Mutating a nanobody against an Actinomycetes acetyltransferase

Target, an acetyltransferase from Actinomycetes: MGEQKERMLRGELYRDNDPELEAERERAQRLCDEFNRSEAGERAGREATLRALLGKFGEGSWIRPRFQCDYGYLIEIGTNSFLNFDAILLDCAPISIGNDVSIGPRCQLLTALHPMEDHELRRQRWETAAPIRIGNNVWFGGGVIVCPGVTVGDDTVVGAGSVVTRDLPPKVFAAGNPARVIREL

Starting nanobody, numbered sequentially rather than by an antibody scheme: QVQLVESGGGSVQAGGSLRLSCAASGYTGIFLLVGWFRQAPGKEREGVAALSVLFGSTYYADSVKGRFTVSLDNAKNTVYLQMNSLKPEDTALYYCAASTKYGSAKLNPEFYQYWGQGTQVTVSA

Backbone model:
């Protein structure tokens, strides 16, 4: 394991133009391409491709093509969870999705970060990332965006089109950009 | 060099408990998976339990689920296997293993690159 991959996995500043990281992203892209060109009804083939791509793909879970991610093995999905069309998971840090989760179409889970305050580090293409954790029995409406480092608690519902910039507690309905708790459930 | 050293094996009556330890040394990188495997005489090595360093999640063979617990103490660089309600069929040589790879095959011995020498567990009826 090379230095840049170790830095990435520790959540430190790293550069993604590293050959080991490039090769891992290329492998993930080939598996995503295979999944995304599969025919409707190729259920067993789709599941095999997702299990080769993802770090965990729990029993009863289902993803509709198209699906895109950076590494794949940094993604874990529990049991009986569903990702609708056009999900994008930028897994430069771990993304965990629990059990019984429903993700609406065009949702994005974005772990990647670039330096905000240090303009020179950003110019030099330094990156970091922070993990995303989605609890059990969560429902995202379509077009939800989750920012880096966010945890969404169990049983929470997020309204369509929301941008989740901070942790959400369990058992709430939240919505907006930035998302705010609207009421308890 | 990377060294994994198991301890805590021994003999116990059925229904008893043992706690295995695995101390790691000599590795400066990151292990992504740590696990416990066992081999009974005349049988193939099989996965018992694994712990994801990345996610903190645990995985168990069906035969031990609910009886065994794997854990990691990062400060001591030590992996544990708590074995409760032991049965004679748990008698085996138990190995600690670690991997620098990550994927869905967490209990497959071929996925692991680093191995301890093993510690014997004997459960009498």
């Amino acid at each position: 394991m090379g230095e840049q991959k170790e830095r990435m996995l520790r959540g430190e500043l790293y550069r993604d133009n590293d050959p080991e990281l490039e090769a891992e992203r290329e492998r993930a892209q080939r598996l995503c391409d295979e999944f995304n060109r599969s025919e409707a009804g190729e259920r067993a083939g789709r599941e095999a491709t997702l299990r080769a791509l993802l770090g965990k793909f729990g029993e009863g879970s289902w993803i509709r093509p198209r699906f895109q991610c950076d590494y794949g093995y940094l993604i874990e999905i529990g049991t009986n969870s569903f990702l609708n069309f056009d999900a994008i998971l930028l897994d430069c840090a771990p993304i965990s999705i629990g059990n019984d989760v429903s993700i609406g179409p065009r949702c994005q889970l974005l772990t990647a970060l670039h330096p905000m305050e240090d303009h020179e580090l950003r110019r030099q293409r330094w990156e970091t990332a922070a993990p995303i954790r989605i609890g059990n029995n969560v429902w995202f409406g379509g077009g939800v965006i989750v920012c880096p480092g966010v945890t969404v608690g169990d049983d929470t519902v997020v309204g369509a089109g929301s941008v989740v910039t901070r942790d959400l507690p369990p058992k709430v309905f939240a919505a907006g950009n930035p998302a705010r708790v609207i009421r308890e459930l | 060099q990377v060294q994994l050293v198991e301890s805590g094996g021994g003999s116990v009556q059925a229904g008893g408990s043992l706690r295995l330890s695995c101390a790691a040394s000599g590795y400066t990188g990151i292990f992504l998976l740590v696990g416990w495997f066992r081999q009974a005489p005349g049988k193939e090595r099989e996965g018992v339990a694994a712990l994801s360093v990345l996610f903190g999640s645990t995985y168990y063979a069906d035969s031990v689920k609910g009886r065994f617990t794997v854990s990691l103490d990062n400060a001591k660089n030590t992996v544990y296997l708590q074995m409760n309600s032991l049965k004679p069929e748990d008698t085996a040589l138990y190995y600690c293993a670690a991997s620098t790879k990550y994927g869905s095959a967490k209990l497959n011995p071929e996925f692991y690159q680093y191995w301890g020498q093993g510690t014997q567990v004997t459960v009498s009826a």

All structures and outcomes here are computed predictions, not laboratory measurements.

Trial 1. Problem: The binder's K106, in CDR3, forms a salt bridge with target E76 and a hydrogen bond to the backbone of target G55. What does K106R do? Solution: The variant is predicted to bind much more weakly than the starting design. Arginine keeps the backbone bond but loses the salt bridge, and binder L54 leaves target L74. The charge is unchanged, so the broader guanidinium tip probably fits less well than lysine's compact amine.

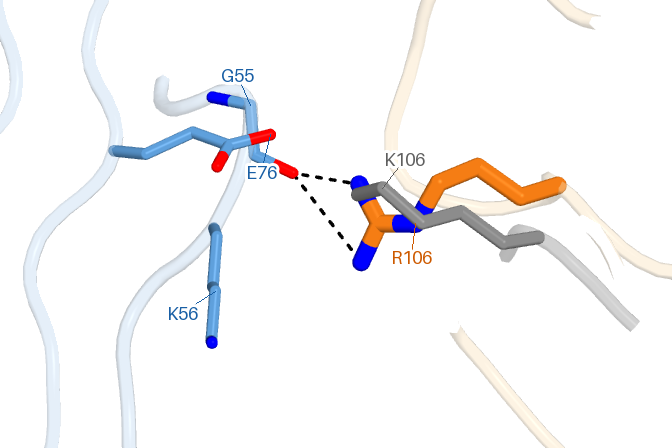
K106R beside target G55, K56 and E76, with the old side chain gray, the new one orange and target residues blue. These views use one predicted model apiece and draw its polar contacts as dashes; only those that persist from model to model count as bonds in the text.

Trial 2. Problem: In CDR1, binder L32 rests against target M1. How does L32I fare? Solution: It comes out far behind in the prediction, with no reliable placement on the target. Isoleucine branches closer to the backbone and may crowd the loop, though the contacts do not explain so large a drop.

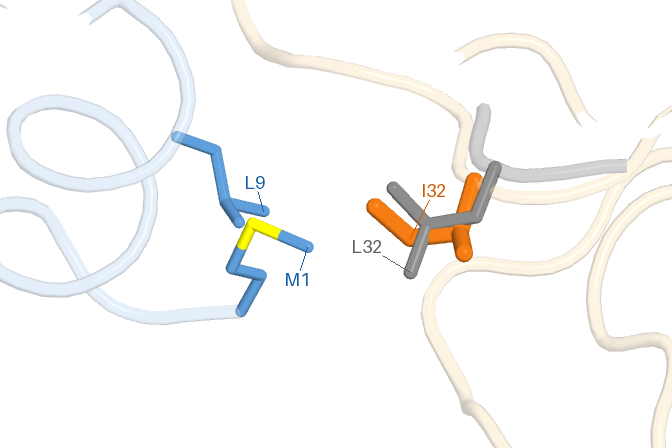
L32I near target M1 and L9.

Trial 3. Problem: In the binder's CDR3, T100 grazes target M1, while Y102 lies against target G55, Y73 and E76 and hydrogen-bonds to E76. What follows from T100S+Y102L? Solution: Much weaker binding is predicted. S100 still grazes M1, but L102 touches only Y73. Binder K106 loses its salt bridge, S104 loses its bond to target R51, and binder L54 shifts from target L74 to P94. Leucine's inability to hydrogen-bond is a plausible cause, although neither mutation is tested alone.

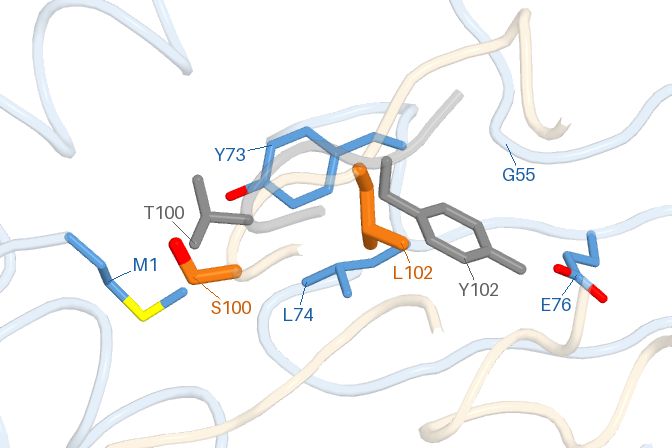
T100S+Y102L with target M1, G55, Y73, L74 and E76.

Trial 4. Problem: Binder L54, in CDR2, contacts target L74, and binder S104, in CDR3, hydrogen-bonds to the backbone of target R51. What is the effect of L54F+S104F? Solution: The pair falls far behind in the prediction, and its position on the target is uncertain. Phenylalanine cannot replace serine's hydrogen bond, and either new ring could be too bulky.

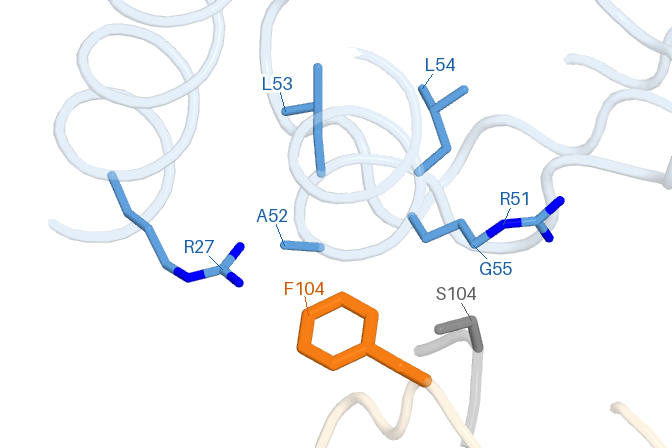
S104F laid onto the earlier design's pose, near target R27 and R51 through G55.

Trial 5. Problem: Binder I30, in CDR1, nestles against target M1 and the helix residues E6, L9 and R10. How does I30Y compare? Solution: It is predicted to bind far more weakly, and no dependable complex emerges. This patch seems to suit a compact aliphatic side chain better than a long ring with a polar tip.

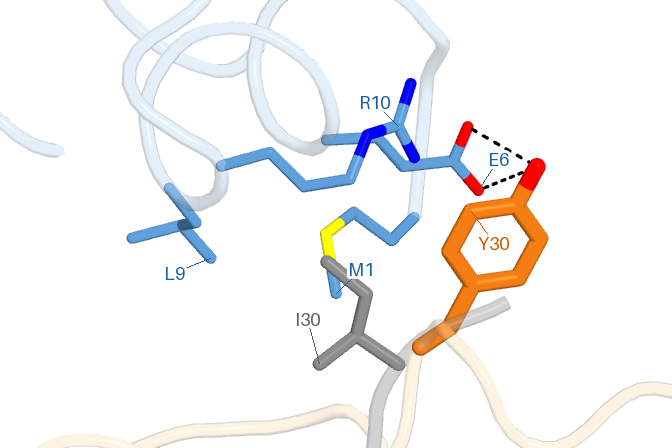
I30Y with target M1, E6, L9 and R10.

Trial 6. Problem: Binder F55, in CDR2, covers target L74, I75, E76, P94 and S96. What happens with F55W? Solution: The prediction puts it far behind, without a trustworthy binding arrangement. Tryptophan is also aromatic, but its larger ring system probably overfills the space along these strands.

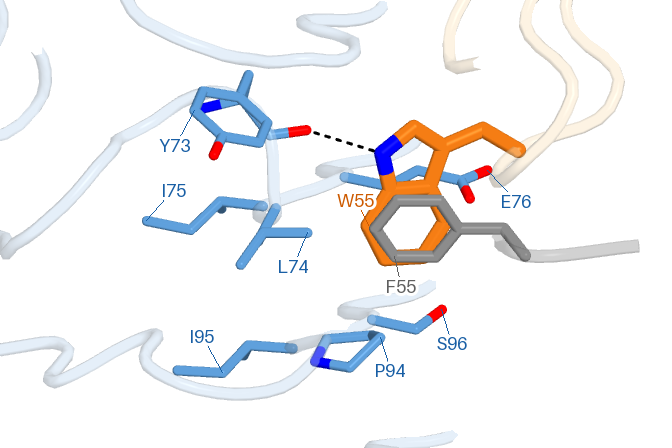
F55W against target Y73 through E76 and P94 through S96.

Trial 7. Problem: The binder's S104 hydrogen-bonds to the backbone of R51, in a target helix. What does S104N do? Solution: It is predicted to bind more tightly and becomes the current lead. N104 hydrogen-bonds to the backbone of target R51, L54 and F57, lies against R51 and K56, and makes a backbone-to-backbone bond with G55. Asparagine's amide reaches farther than serine's hydroxyl and can both donate and accept, which likely suits this stretch of exposed backbone.

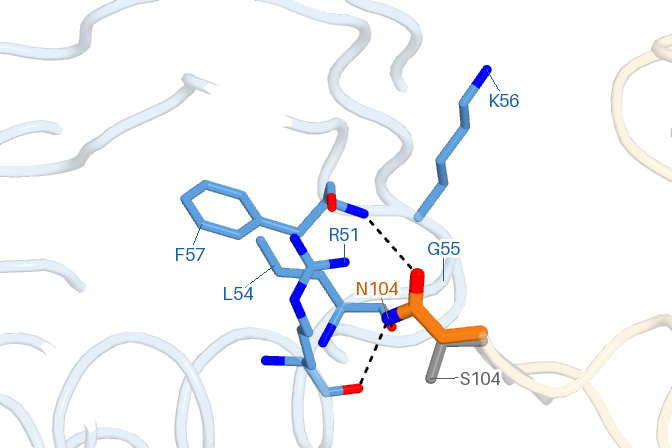
S104N with target R51, L54, G55, K56 and F57.

Trial 8. Problem: Binder Y27, in CDR1, only brushes target M1, whereas binder F55 spans target L74 through E76 and P94 through S96. How does Y27H+F55Q fare? Solution: It comes out far behind the current lead in the prediction and cannot be placed reliably. Putting a flexible, polar side chain on a largely hydrophobic patch is the likelier cause, but Y27H may contribute.

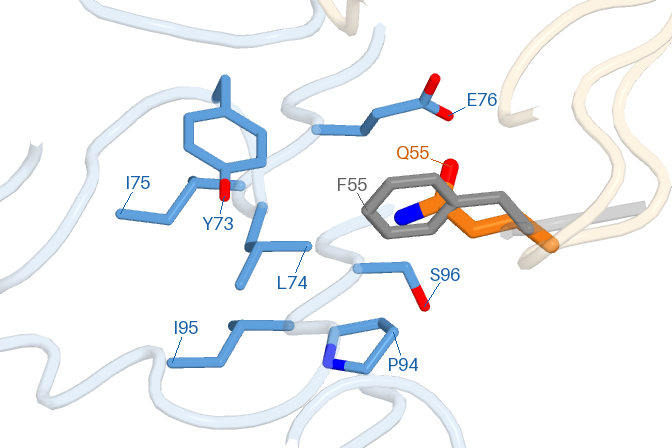
F55Q laid onto the earlier design's pose, near target Y73 through E76 and P94 through S96.

Trial 9. Problem: Binder T28, in CDR1, lightly touches target E6 and R10, binder L32 contacts target M1, and binder L54 contacts target L74. What comes of T28I+L32N+L54I? Solution: Predicted binding is much weaker, and the modelled complex is unreliable. L32N removes a hydrophobic side chain, while L54I reshapes another. Their effects cannot be separated from each other or from T28I.

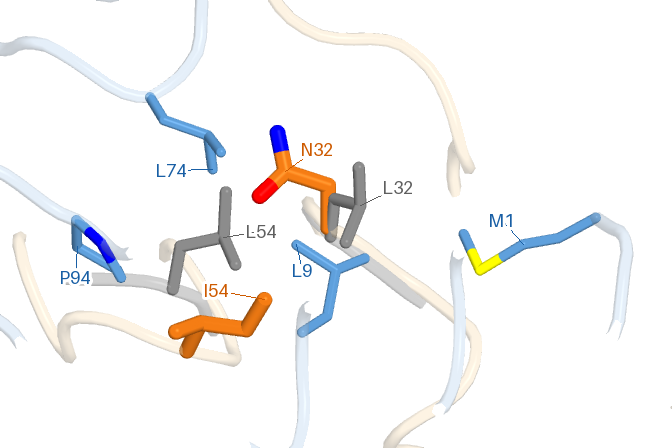
L32N+L54I laid onto the earlier design's pose, with target M1, L9, L74 and P94.

Trial 10. Problem: In CDR3, binder Y102 contacts target G55 and Y73 and hydrogen-bonds to E76, while binder A105 makes no lasting contact. What does Y102N+A105G do? Solution: The pair comes out ahead in the prediction and becomes the current lead. N102 keeps the G55 contact and the E76 bond, and adds a bond to the backbone of Y73. G105 stays off the target. Binder S52 gains a bond to E76, and binder L32 moves from M1 to Y73, while binder L54 leaves L74 and N104 loses its backbone bond with G55. Asparagine may supply polar contacts that leucine could not in trial 3, but glycine's flexibility could also help.

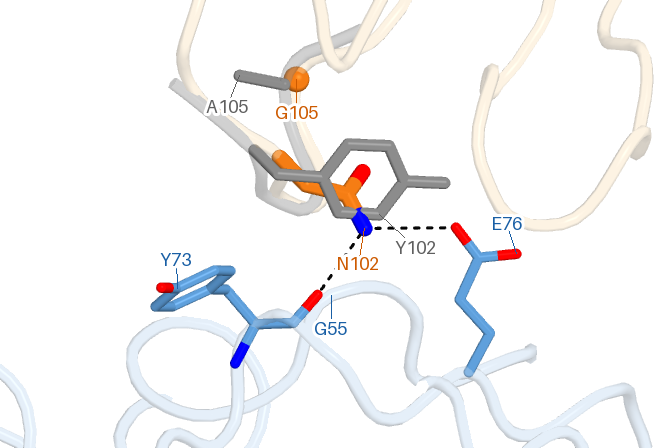
Y102N+A105G with target G55, Y73 and E76.

Trial 11. Problem: In CDR3, binder G103 skims target L54 and G55, and binder N104 bonds to the backbone of target R51, L54 and F57. How does G103I+N104S compare? Solution: It is predicted to bind much more weakly, with no credible docking arrangement. Restoring serine presumably undoes the gain of trial 7. Serine allowed a defined complex in the starting design, however, so added bulk at 103 may also matter.

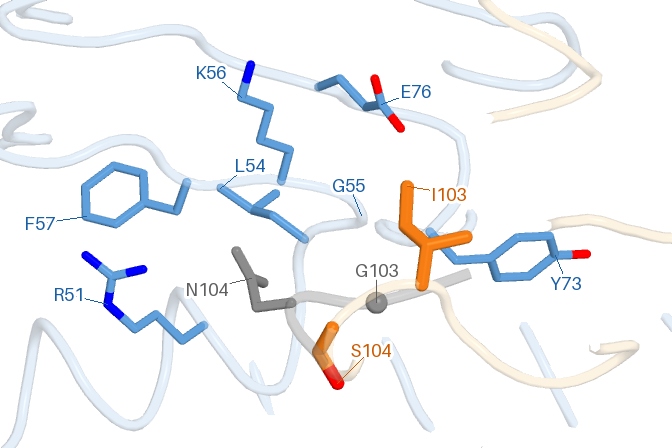
G103I+N104S laid onto the earlier design's pose, near target R51, L54 through F57, Y73 and E76.

Trial 12. Problem: Binder S57, in CDR2, hydrogen-bonds to target E76, while binder K101 and F111, in CDR3, have no persistent target contact. What follows from S57L+K101E+F111Q? Solution: Tighter binding is predicted, and this variant becomes the current lead. L57 rests against E76 in place of the hydrogen bond, and E101 and Q111 remain off the target. Binder L54 gains contact with target L9, binder F55 with I95, and N104 recovers its backbone bond with G55. With other binder residues already bonding to E76, packing may be more useful here, though the other mutations could act through loop shape or charge.

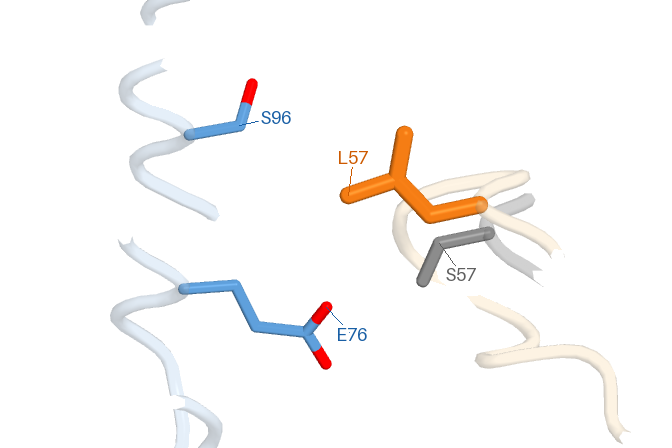
S57L beside target E76 and S96.

Trial 13. Problem: Binder Y27 grazes target M1, binder G103 grazes target G55, and binder N104 bonds along the target backbone between R51 and F57. What is the effect of Y27V+G103F+N104E? Solution: The variant lands far behind in the prediction. V27 has no regular contact, and F103 reaches target R27 and Y73. E104 forms a salt bridge with R51, but keeps only the backbone bond to F57. Binder L54, F55 and N102 lose their contacts with target L9, I95 and G55, respectively. The salt bridge probably cannot repay the lost hydrogen bonds, and the ring at 103 may displace the loop.

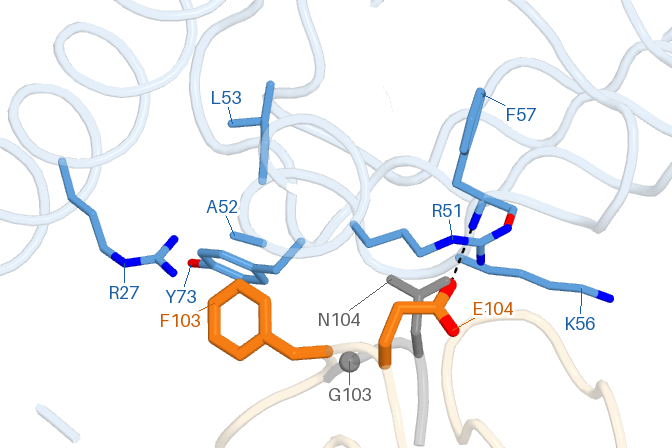
G103F+N104E with target R27, R51 through L53, K56, F57 and Y73.

Trial 14. Problem: Binder N102 touches target G55 and hydrogen-bonds to E76 and the Y73 backbone, while binder Q111 has no stable contact. How does N102Y+Q111F, which restores both starting residues, fare? Solution: It is predicted to bind far more weakly and has no dependable placement. Both residues were tolerated earlier, so their effect seems to depend on the surrounding mutations. Tyrosine may no longer fit the adjusted interface.

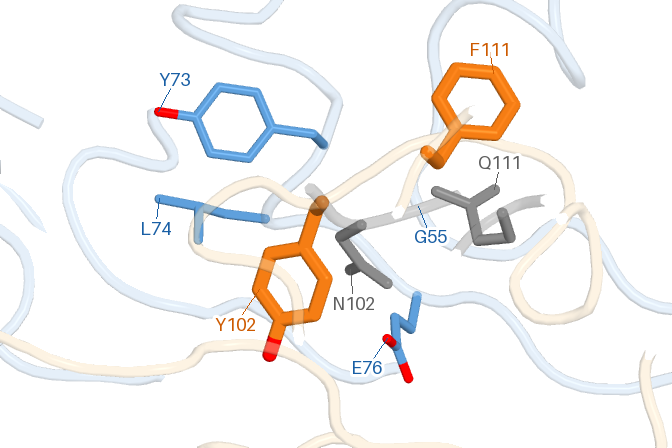
N102Y+Q111F with target G55, Y73, L74 and E76.

Trial 15. Problem: Binder L32 contacts target Y73, binder F55 covers the patch around target L74 and P94, and binder N102 bonds to target Y73 and E76. What does L32I+F55L+N102F do? Solution: It trails far behind in the prediction, with the complex left uncertain. L32I already did poorly alone, F55L removes a flat ring, and N102F removes a hydrogen-bonding amide, so each could contribute.

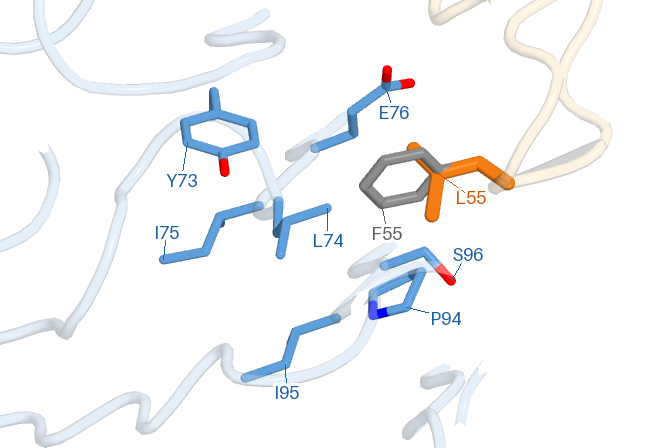
F55L laid onto the earlier design's pose, near target Y73 through E76 and P94 through S96.

Trial 16. Problem: Binder Y59, in CDR2, lies against target K56 and hydrogen-bonds to target E76. What happens with Y59W? Solution: Much weaker binding is predicted, and the binder is not reliably positioned. Tryptophan is bulkier and holds its donor in a different place, so it probably cannot reach E76 as tyrosine's hydroxyl does.

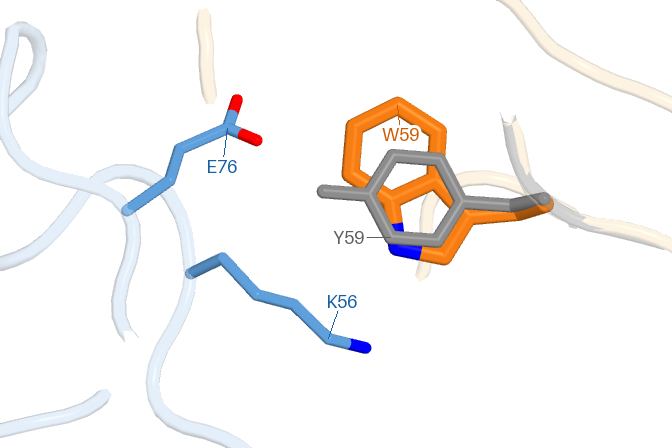
Y59W laid onto the earlier design's pose, beside target K56 and E76.

Trial 17. Problem: In CDR2, binder S52 hydrogen-bonds to target E76, binder L57 rests against E76, and binder F55 covers the adjoining strand patch. How does S52H+F55I+L57I compare? Solution: It comes out far behind in the prediction, with no convincing complex. Histidine may crowd E76, and the isoleucines may not reproduce the earlier packing, but no mutation is isolated.

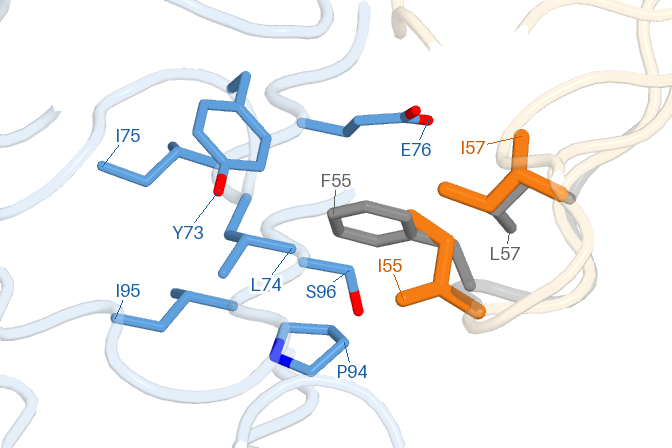
F55I+L57I laid onto the earlier design's pose, near target Y73 through E76 and P94 through S96.

The best design overall is that of trial 12, carrying S57L+K101E+Y102N+S104N+A105G+F111Q. It has a confidently modelled interface and is predicted to bind much more tightly than the starting nanobody.

Its sequence: QVQLVESGGGSVQAGGSLRLSCAASGYTGIFLLVGWFRQAPGKEREGVAALSVLFGLTYYADSVKGRFTVSLDNAKNTVYLQMNSLKPEDTALYYCAASTENGNGKLNPEQYQYWGQGTQVTVSA

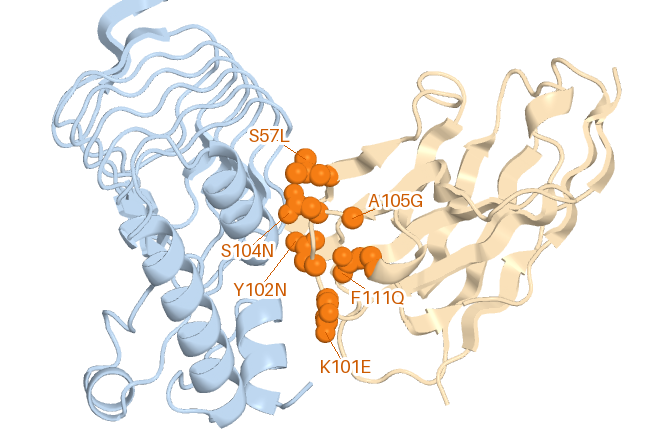
The whole final complex, with the target pale blue, the binder pale orange and side chains that differ from the start shown as orange spheres.

For this target, the predictions favor surrounding E76 with well-fitted polar partners: binder S52, Y59, N102 and K106, with L57 packed alongside. They favor asparagine at binder position 104 to hydrogen-bond along the target backbone from R51 to F57, the only gain traced to a single mutation. They also favor phenylalanine at binder position 55 on the patch around target L74 and P94, isoleucine at 30 against the N-terminal helix, and leucines at 32 and 54 against target Y73 and L9.

The predictions argue against larger rings at binder positions 30, 55 and 59, and against the seemingly conservative K106R and L32I. Bulk at 103, nonaromatic residues at 55 and replacements for the asparagines also look unfavorable, though those were tried only alongside other mutations.